# Reading a nanobody interface on a VCBS repeat-containing protein

The nanobody covers a patch of strands rich in aromatic and aliphatic side chains, bordered by largely polar loops. This surface belongs to a VCBS repeat-containing protein from Chitinophagaceae.

Target: MQFEKYEIEASSSLLRFEFYSIGPKGKVKKQVVFKVFEQNNNVFNIGFGDVDKDGNINDLVITGNQDSQKVLATVALTLFKFFEKHPHYFVFAIGSTKSRTRLYRIGISNNLMEIEQDFNVFGFAEEKWQKFKKDKDYEGFLIQLKNKKNSKFV

Starting nanobody: EVQLLESGGGLVQPGGSLRLSCAASGRLSRALITAWFRQAPGKERELVSEIDIGGNINYADSVKGRFTISRDNSKNTLYLQMNSLKPEDTAVYYCNAYYLRLIPSDDYWGQGTLVTVSS

Modelled complex:
């Protein structure tokens, strides 16, 4: 089942994505950024939220446009785009608060059938990474391509 | 801290086989990646094979079809079965385990085990 998504604008590296949340609070710019966390093991961190006046992402802000599912489906689209160019990478995500982390869990759960067609999804709980399960709380999330034919070898 | 100890290296004739083992003091099943690397004299260290947390297994093209990586989580041991060995496989082989923690990440290496393939 596919959820409605906003239109995204992507950088040429597919490491930065922008879109606008539209609703009662007006037009609010959102940014999704993939940053290197560990280069030798191809681990990236994903961050998203409102863009402040200095261009930094602030995920503490609740936009109030009543579009959380559409926003999270749009963020999931950026993951698909990221993996088109970076098929051998790992992406992990953590919210700045427990409420933001639970919102990420809901977004993953609502899109899980689509995501699990191409990706392994893990949640961090009990001091370990484990296969993502609906209705379980996690401290963070990890995503990778399934059955990839990429090469990490020179 | 996780300690990794390789064993099973030695001298073998071309076409022969060896099985490398890496015993770990920490849970290998919790690692994001467990891998074998090798370093031949005068060369850069290179990835030979890996198993990741999703169960994906990758091999360097030079060893594909001849080497098999496996992990026994009950024994907490990573293996590399090396068949049809060639002189160019001569190297020190290292076990590696990388653990992704929310802050910070940990990368552990063994001391290495020498594999010599010669007549």
């Amino acid at each position: 089942m596919q959820f409605e998504k906003y239109e995204i604008e992507a950088s040429s590296s597919l490491l930065r994505f922008e879109f606008y949340s539209i609703g009662p609070k007006g037009k609010v710019k959102k940014q999704v950024v993939f940053k290197v966390f560990e280069q030798n093991n191809n681990v990236f961190n994903i961050g998203f939220g409102d863009v402040d006046k200095d261009g930094n992402i602030n995920d503490l802000v609740i936009t109030g446009n009543q579009d959380s599912q559409k926003v999270l489906a749009t963020v999931a689209l950026t993951l698909f785009k990221f993996f088109e160019k970076h098929p051998h990478y790992f992406v992990f995500a953590i919210g700045s608060t427990k409420s933001r982390t639970r919102l990420y869990r809901i977004g993953i759960s609502n899109n899980l059938m689509e995501i699990e067609q191409d990706f392994n999804v893990f949640g961090f709980a009990e001091e370990k990474w484990q296969k993502f399960k609906k209705d379980k709380d996690y401290e963070g999330f990890l995503i990778q391509l399934k059955n990839k034919k990429n090469s990490k070898f020179v | 801290e996780v300690q990794l100890l390789e064993s099973g290296g030695g001298l073998v004739q071309p076409g022969g086989s060896l099985r490398l083992s890496c015993a770990a003091s920490g849970r290998l099943s919790r690692a994001l990646i467990t891998a074998w690397f090798r370093q031949a004299p005068g060369k850069e260290r290179e990835l030979v094979s890996e198993i990741d947390i999703g169960g994906n297994i990758n091999y360097a093209d030079s060893v594909k079809g001849r080497f098999t990586i496996s992990r026994d989580n009950s024994k907490n041991t990573l293996y590399l079965q090396m068949n049809s060995l060639k002189p160019e496989d001569t190297a020190v082989y290292y076990c590696n385990a990388y653990y992704l923690r929310l802050i910070p990440s940990d990368d552990y290496w063994g001391q290495g085990t020498l594999v010599t393939v010669s007549s």

Every structure and outcome here comes from prediction, with nothing measured. Numbering is sequential along each chain, with no antibody scheme. Mutations are always in the binder, and the residues they touch are the target's. The starting design is the first running best.

## 1. Positions 33, 53 and 56

Position 33 in CDR1 touches N41 and F90. In CDR2, 53 meets F122 and W129, and 56 hydrogen-bonds to the L145 backbone. What follows from I to F at positions 33 and 53, with N to Q at position 56?

Result: Computed binding drops sharply, and the binder cannot be placed reliably. The rings may crowd an already aromatic surface, though no mutation is isolated.

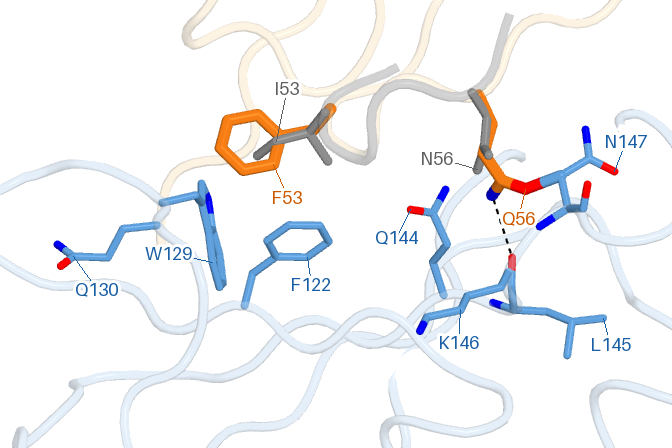
N to Q at 56 and I to F at 53 near target F122, W129 and L145, with old side chains gray, new ones orange and target residues blue. These views use one predicted model apiece and draw its polar contacts as dashes; the text counts only contacts that most of the models share.

## 2. Positions 58, 100 and 101

Position 58 in CDR2 touches F153. In CDR3, 100 meets F37, V43, F92 and W129, with a backbone hydrogen bond to W129, while 101 grazes F37. How do N to I at position 58, L to I at position 100 and R to F at position 101 fare?

Result: The predicted effect is neutral, and the running best stays. The pose shifts: the new ring reaches F92, I94, F124, W129 and E139, position 58 moves to K149, N150 and S151, and 100 loses its hydrogen bond. Gains and losses may cancel.

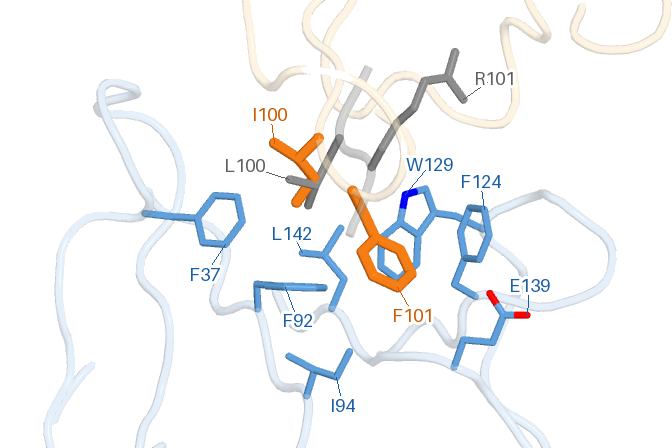
L to I at 100 and R to F at 101 near target F92, F124 and W129.

## 3. Position 50

This CDR2 residue has no steady target contact. Does E to N at position 50 matter?

Result: The predicted effect is strongly negative, with no dependable pose. The contacts do not explain this, although attraction to nearby target K152 could be involved.

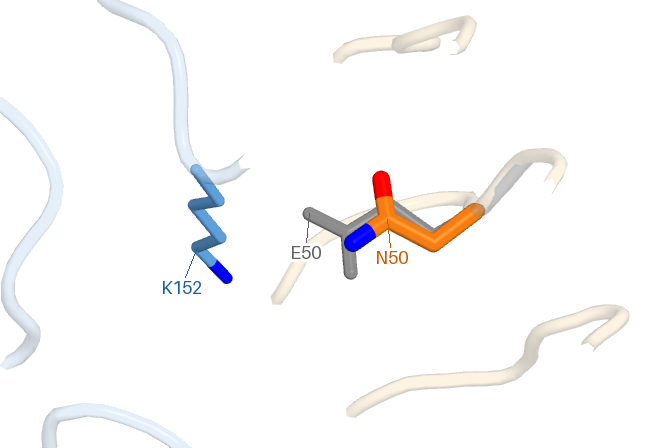
E to N at 50, laid onto the earlier pose, near target K152.

## 4. Positions 58, 59 and 98

Position 58 rests on F153, 59 brushes it, and 98 in CDR3 meets E38, N41 and V43. What about N to M at position 58 with Y to V at positions 59 and 98?

Result: The variant underperforms in silico, and its placement is uncertain. Valine may be too short to replace the ring at 98, but the mutations cannot be separated.

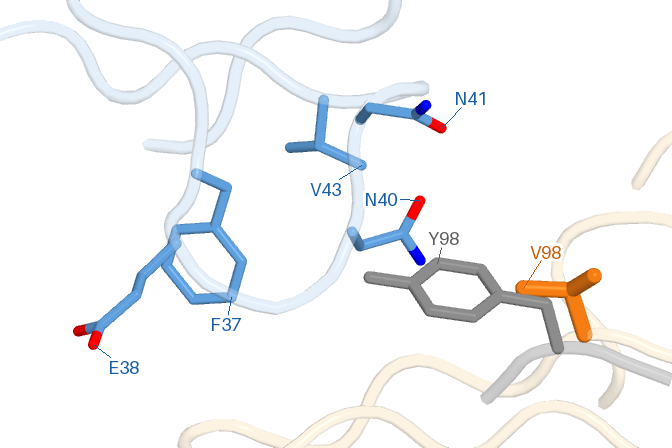
Y to V at 98 near target E38, N41 and V43.

## 5. Positions 50, 53 and 98

Position 50 lacks a steady partner, 53 lies against F122 and W129, and 98 touches E38, N41 and V43. What comes of E to Q at position 50, I to T at position 53 and Y to G at position 98?

Result: Computed binding falls steeply, leaving no trustworthy pose. Losing the charge, the hydrophobic bulk or the ring could each contribute.

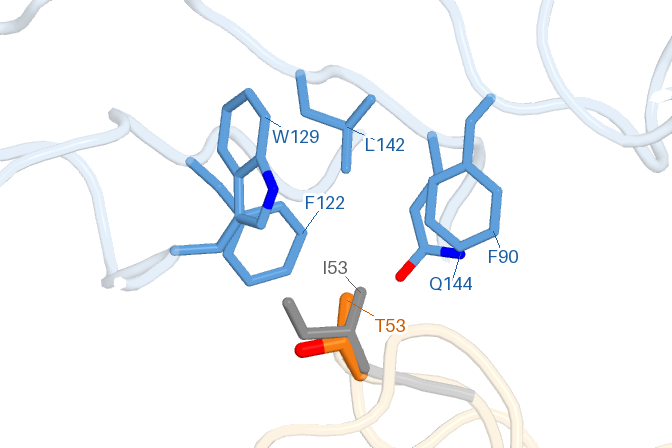
I to T at 53 near target F90, F122 and W129.

## 6. Position 32

This CDR1 leucine leans on F90. What does L to G at position 32 do?

Result: The variant badly underperforms in silico and finds no convincing placement. Glycine probably leaves the hydrophobic surface uncovered and loosens the loop.

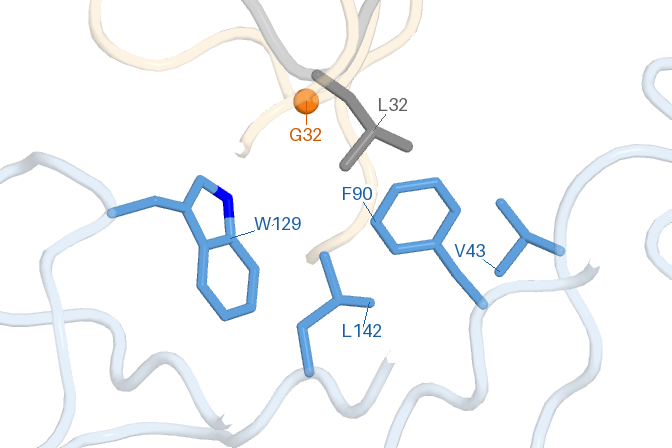
L to G at 32 near target F90, W129 and L142.

## 7. Position 54

Here the CDR2 backbone hydrogen-bonds to Q144. How does G to D at position 54 play out?

Result: Computed binding goes far down, and the pose is unresolved. This close approach may leave no room for a side chain, or need a backbone shape that suits glycine.

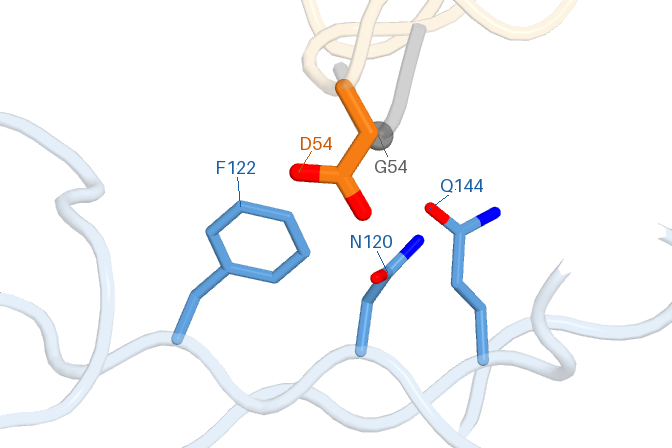
G to D at 54, laid onto the earlier pose, near target N120, F122 and Q144.

## 8. Positions 53, 56 and 98

Position 53 contacts F122 and W129, 56 bonds to the L145 backbone, and 98 meets E38, N41 and V43. What happens with I to W at position 53, N to Y at position 56 and Y to H at position 98?

Result: The predicted effect is heavily negative, without a reliable complex. Larger and smaller residues at 53 have now accompanied losses, suggesting a close fit, though always alongside other mutations.

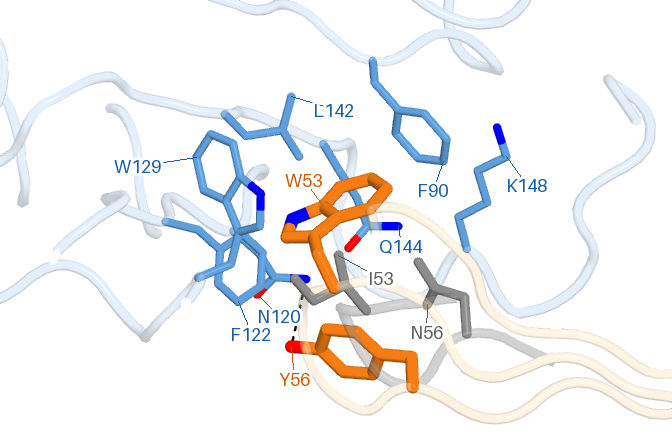
I to W at 53 and N to Y at 56 near target F122, W129 and K148.

## 9. Positions 52, 59 and 100

Position 52 in CDR2 touches F90, hydrogen-bonds to Q144 and forms a salt bridge with K148. Position 59 grazes F153, and 100 sits among F37, V43, F92 and W129. Where do D to S at position 52, Y to W at position 59 and L to W at position 100 lead?

Result: Computed binding goes down, with the pose in doubt. The missing charge or crowding at 100 might be responsible.

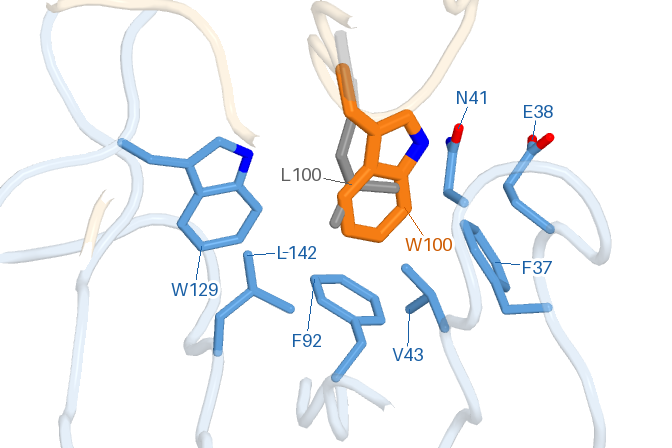
L to W at 100 near target F37, V43, F92 and W129.

## 10. Position 32

The leucine's partner is F90. What is the effect of L to I at position 32?

Result: The variant outperforms in silico and becomes the running best. Isoleucine keeps F90 and adds W129 and L142, while binder I53 gains F90 and binder I103 gains F37. Branching nearer the backbone apparently fits this hydrophobic patch better.

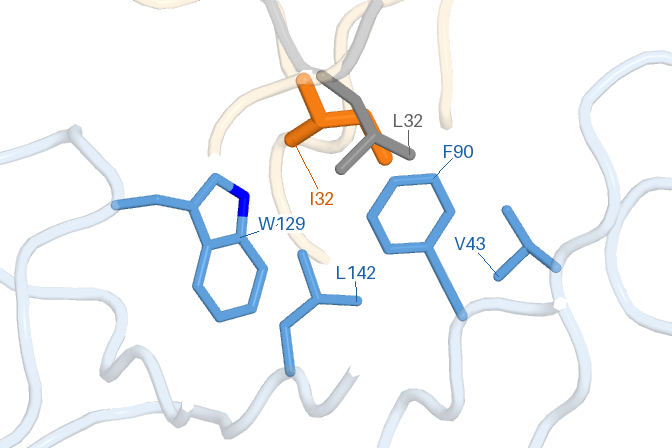
L to I at 32 near target F90, W129 and L142.

## 11. Positions 32, 52 and 98

Position 32 now meets F90, W129 and L142, 52 engages F90 and Q144, and 98 touches E38, N41 and V43. How do I to P at position 32, D to L at position 52 and Y to T at position 98 compare?

Result: The predicted effect is severely negative, and no pose is credible. Each mutation plausibly removes packing or a hydrogen bond.

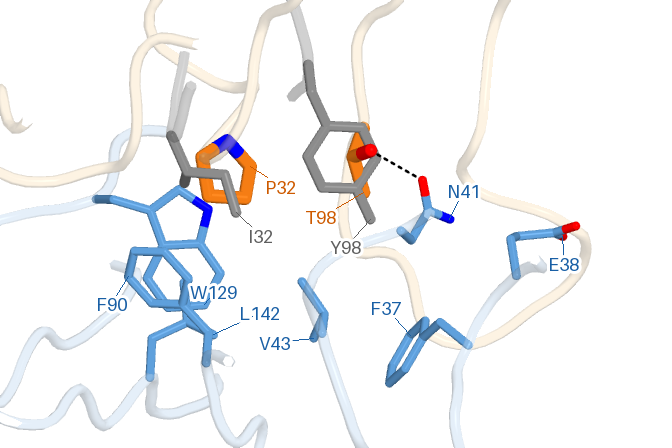
I to P at 32 and Y to T at 98 near target V43, F90 and W129.

## 12. Position 52

The aspartate touches F90 and hydrogen-bonds to Q144. What does D to G at position 52 bring?

Result: Computed binding plunges, and the binder's position is uncertain. The carboxylate likely anchors CDR2, consistent with the losses when serine or leucine replaces it.

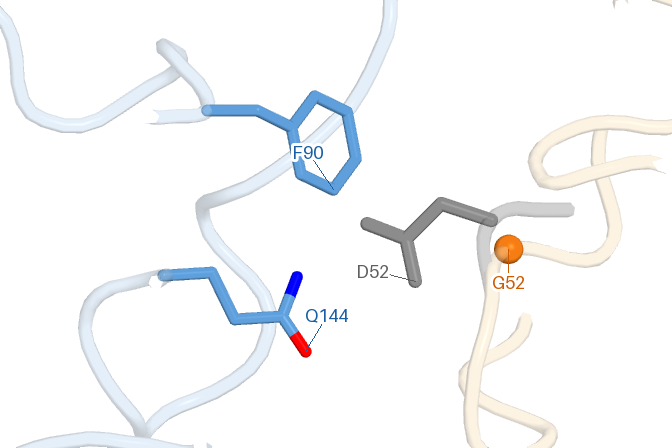
D to G at 52 near target F90 and Q144.

## 13. Positions 29, 103 and 105

Position 29 in CDR1 has no steady contact. In CDR3, 103 touches F37, and 105 skims F37 and E38. What follows from S to T at position 29, I to Q at position 103 and S to E at position 105?

Result: The predicted effect is positive, and all three mutations enter the running best. Positions 29 and 103 have no steady partner, and 105 only brushes E38. Binder L102 gains I94 while binder Y98 loses V43, which hardly explains the improvement.

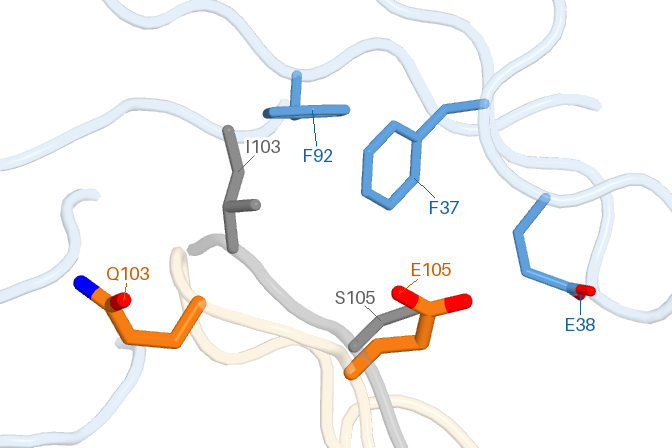
S to E at 105 and I to Q at 103 near target F37, E38 and F92.

## 14. Positions 30, 56 and 98

Position 30 in CDR1 touches K128. Position 56 now meets N147 and K148, bonding to the N147 backbone, and 98 meets E38 and N41. What about R to N at position 30, N to D at position 56 and Y to K at position 98?

Result: The variant underperforms in silico. Salt bridges form from 56 to K148 and from binder E50 to K152, and 98 moves to N42. However, 30 keeps only glancing contacts, and binder I32 loses W129 and L142. Exposed charge pairs may not repay lost packing.

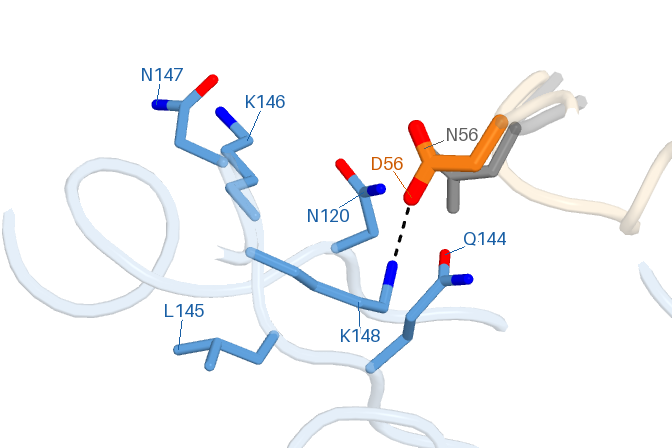
N to D at 56 near target N147 and K148.

## 15. Positions 32, 58 and 102

Position 32 contacts F90, W129 and L142. Position 58 touches K149 and F153 and bonds to the K148 backbone, while 102 in CDR3 covers F92, I94, F124 and E139. What comes of I to Y at position 32, N to R at position 58 and L to A at position 102?

Result: Computed binding goes down greatly, with no settled pose. Crowding at 32, repulsion from the target's lysines and a gap at 102 are all possible.

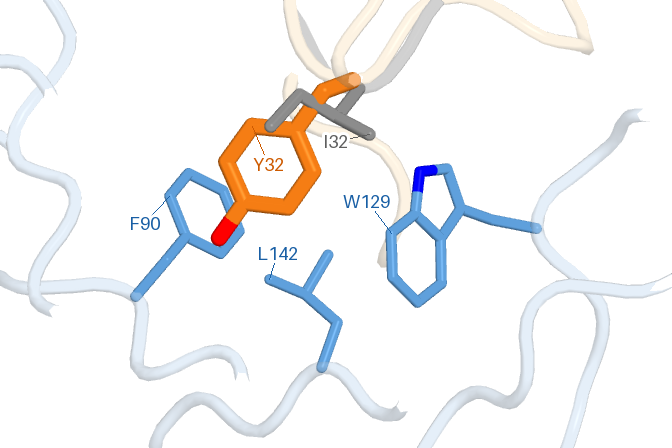
I to Y at 32, laid onto the earlier pose, near target F90, W129 and L142.

## 16. Positions 98, 100 and 101

Position 98 touches E38 and N41. Position 100 meets F37, F92 and W129, bonding through its backbone to W129, and 101 grazes F124. How do Y to N at position 98, L to I at position 100 and R to K at position 101 fare?

Result: The predicted effect is strongly negative. Position 98 hydrogen-bonds to N40 and 101 brushes F37, but 100 loses F37 and its backbone bond. That bond also disappears in trial 2, where the added phenylalanine may compensate.

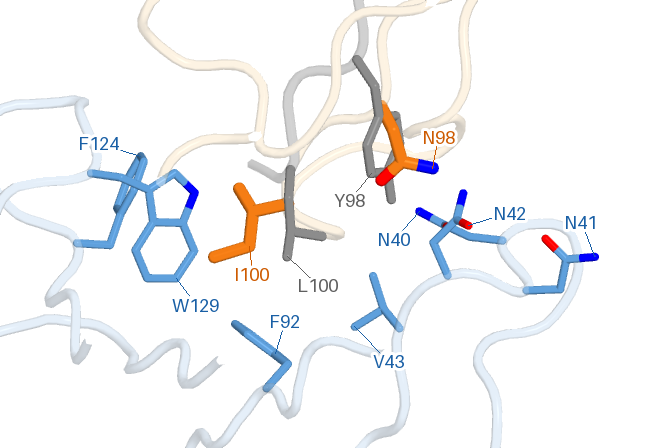
L to I at 100 and Y to N at 98 near target N40, F92 and W129.

## 17. Positions 32, 103 and 105

Position 32 meets F90, W129 and L142, 103 has no steady partner, and 105 skims E38. What happens with I to L at position 32, Q to I at position 103 and E to S at position 105?

Result: This return to the starting residues underperforms by a wide margin in silico. Position 32 keeps only F90, and binder L102 loses F92. The loss agrees with trial 10 and suggests that T at position 29 is not enough alone.

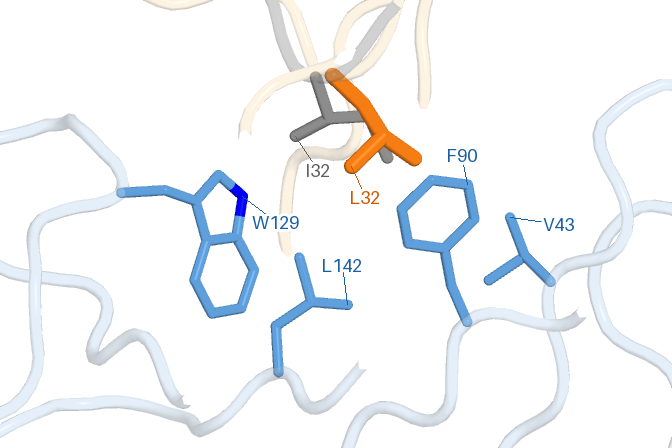
I to L at 32 near target F90, W129 and L142.

## 18. Positions 31, 56 and 104

Positions 31 in CDR1 and 104 in CDR3 lack steady contacts, while 56 touches N147 and K148 and bonds to the N147 backbone. What is the effect of A to P at position 31, N to I at position 56 and P to Y at position 104?

Result: Computed binding goes up, and this becomes the running best. Isoleucine lies against K146 and K148, perhaps along their hydrocarbon stems, and binder R27 gains a salt bridge to E127. Positions 31 and 104 still lack steady partners but could shape their loops, so the credit cannot be assigned.

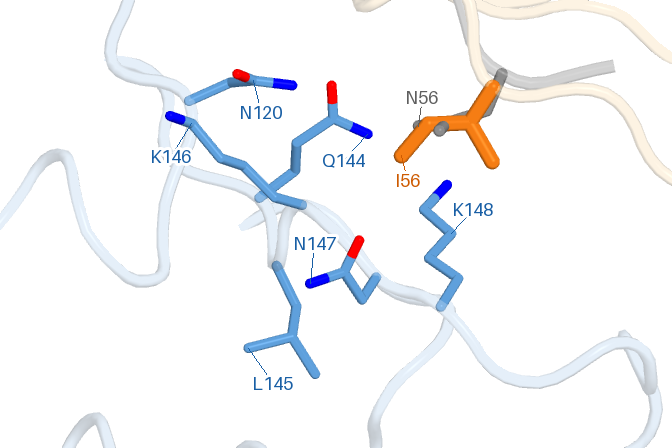
N to I at 56 near target K146, N147 and K148.

## What this target wants from a binder

The overall best comes from trial 18 and carries the mutations of trials 10 and 13. It far outperforms the start in silico, with a confidently modelled interface.

Final nanobody: EVQLLESGGGLVQPGGSLRLSCAASGRLTRPIITAWFRQAPGKERELVSEIDIGGIINYADSVKGRFTISRDNSKNTLYLQMNSLKPEDTAVYYCNAYYLRLQYEDDYWGQGTLVTVSS

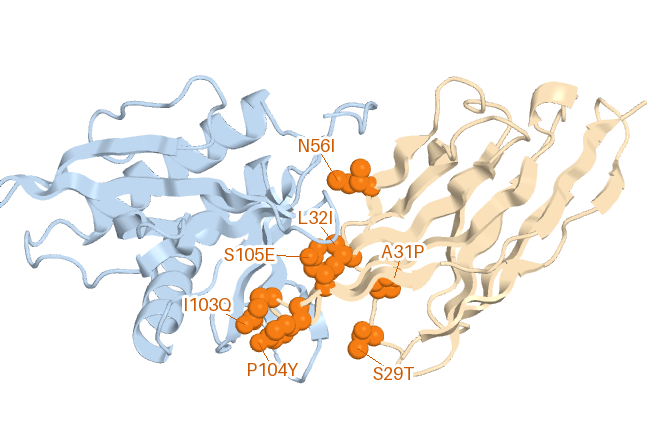
The final complex, with the target pale blue, the binder pale orange and side chains that differ from the start as orange spheres.

The predictions favor medium-sized aliphatic side chains on the target's aromatic strands. Binder I32, I33 and I53 gather around target F90, with positions 32 and 53 also reaching W129. Binder L100 meets target F37, V43 and W129, and binder L102 covers target F92, I94 and F124. Among these, only position 32 is tested alone.

At the rim, the predictions favor binder D52 and G54 against target Q144, and binder E50 and D52 paired with target K152 and K148, respectively. Binder I56, Y98 and E105 also contact the target's loops, though their separate contributions are unknown.

The clearest things to avoid are glycine at 32 or 52, aspartate at 54 and asparagine at 50, each a large predicted loss by itself. Grouped mutations also caution against bulky rings at 32, 53 or 100, replacing the tyrosine at 98, and trading hydrophobic packing for salt bridges.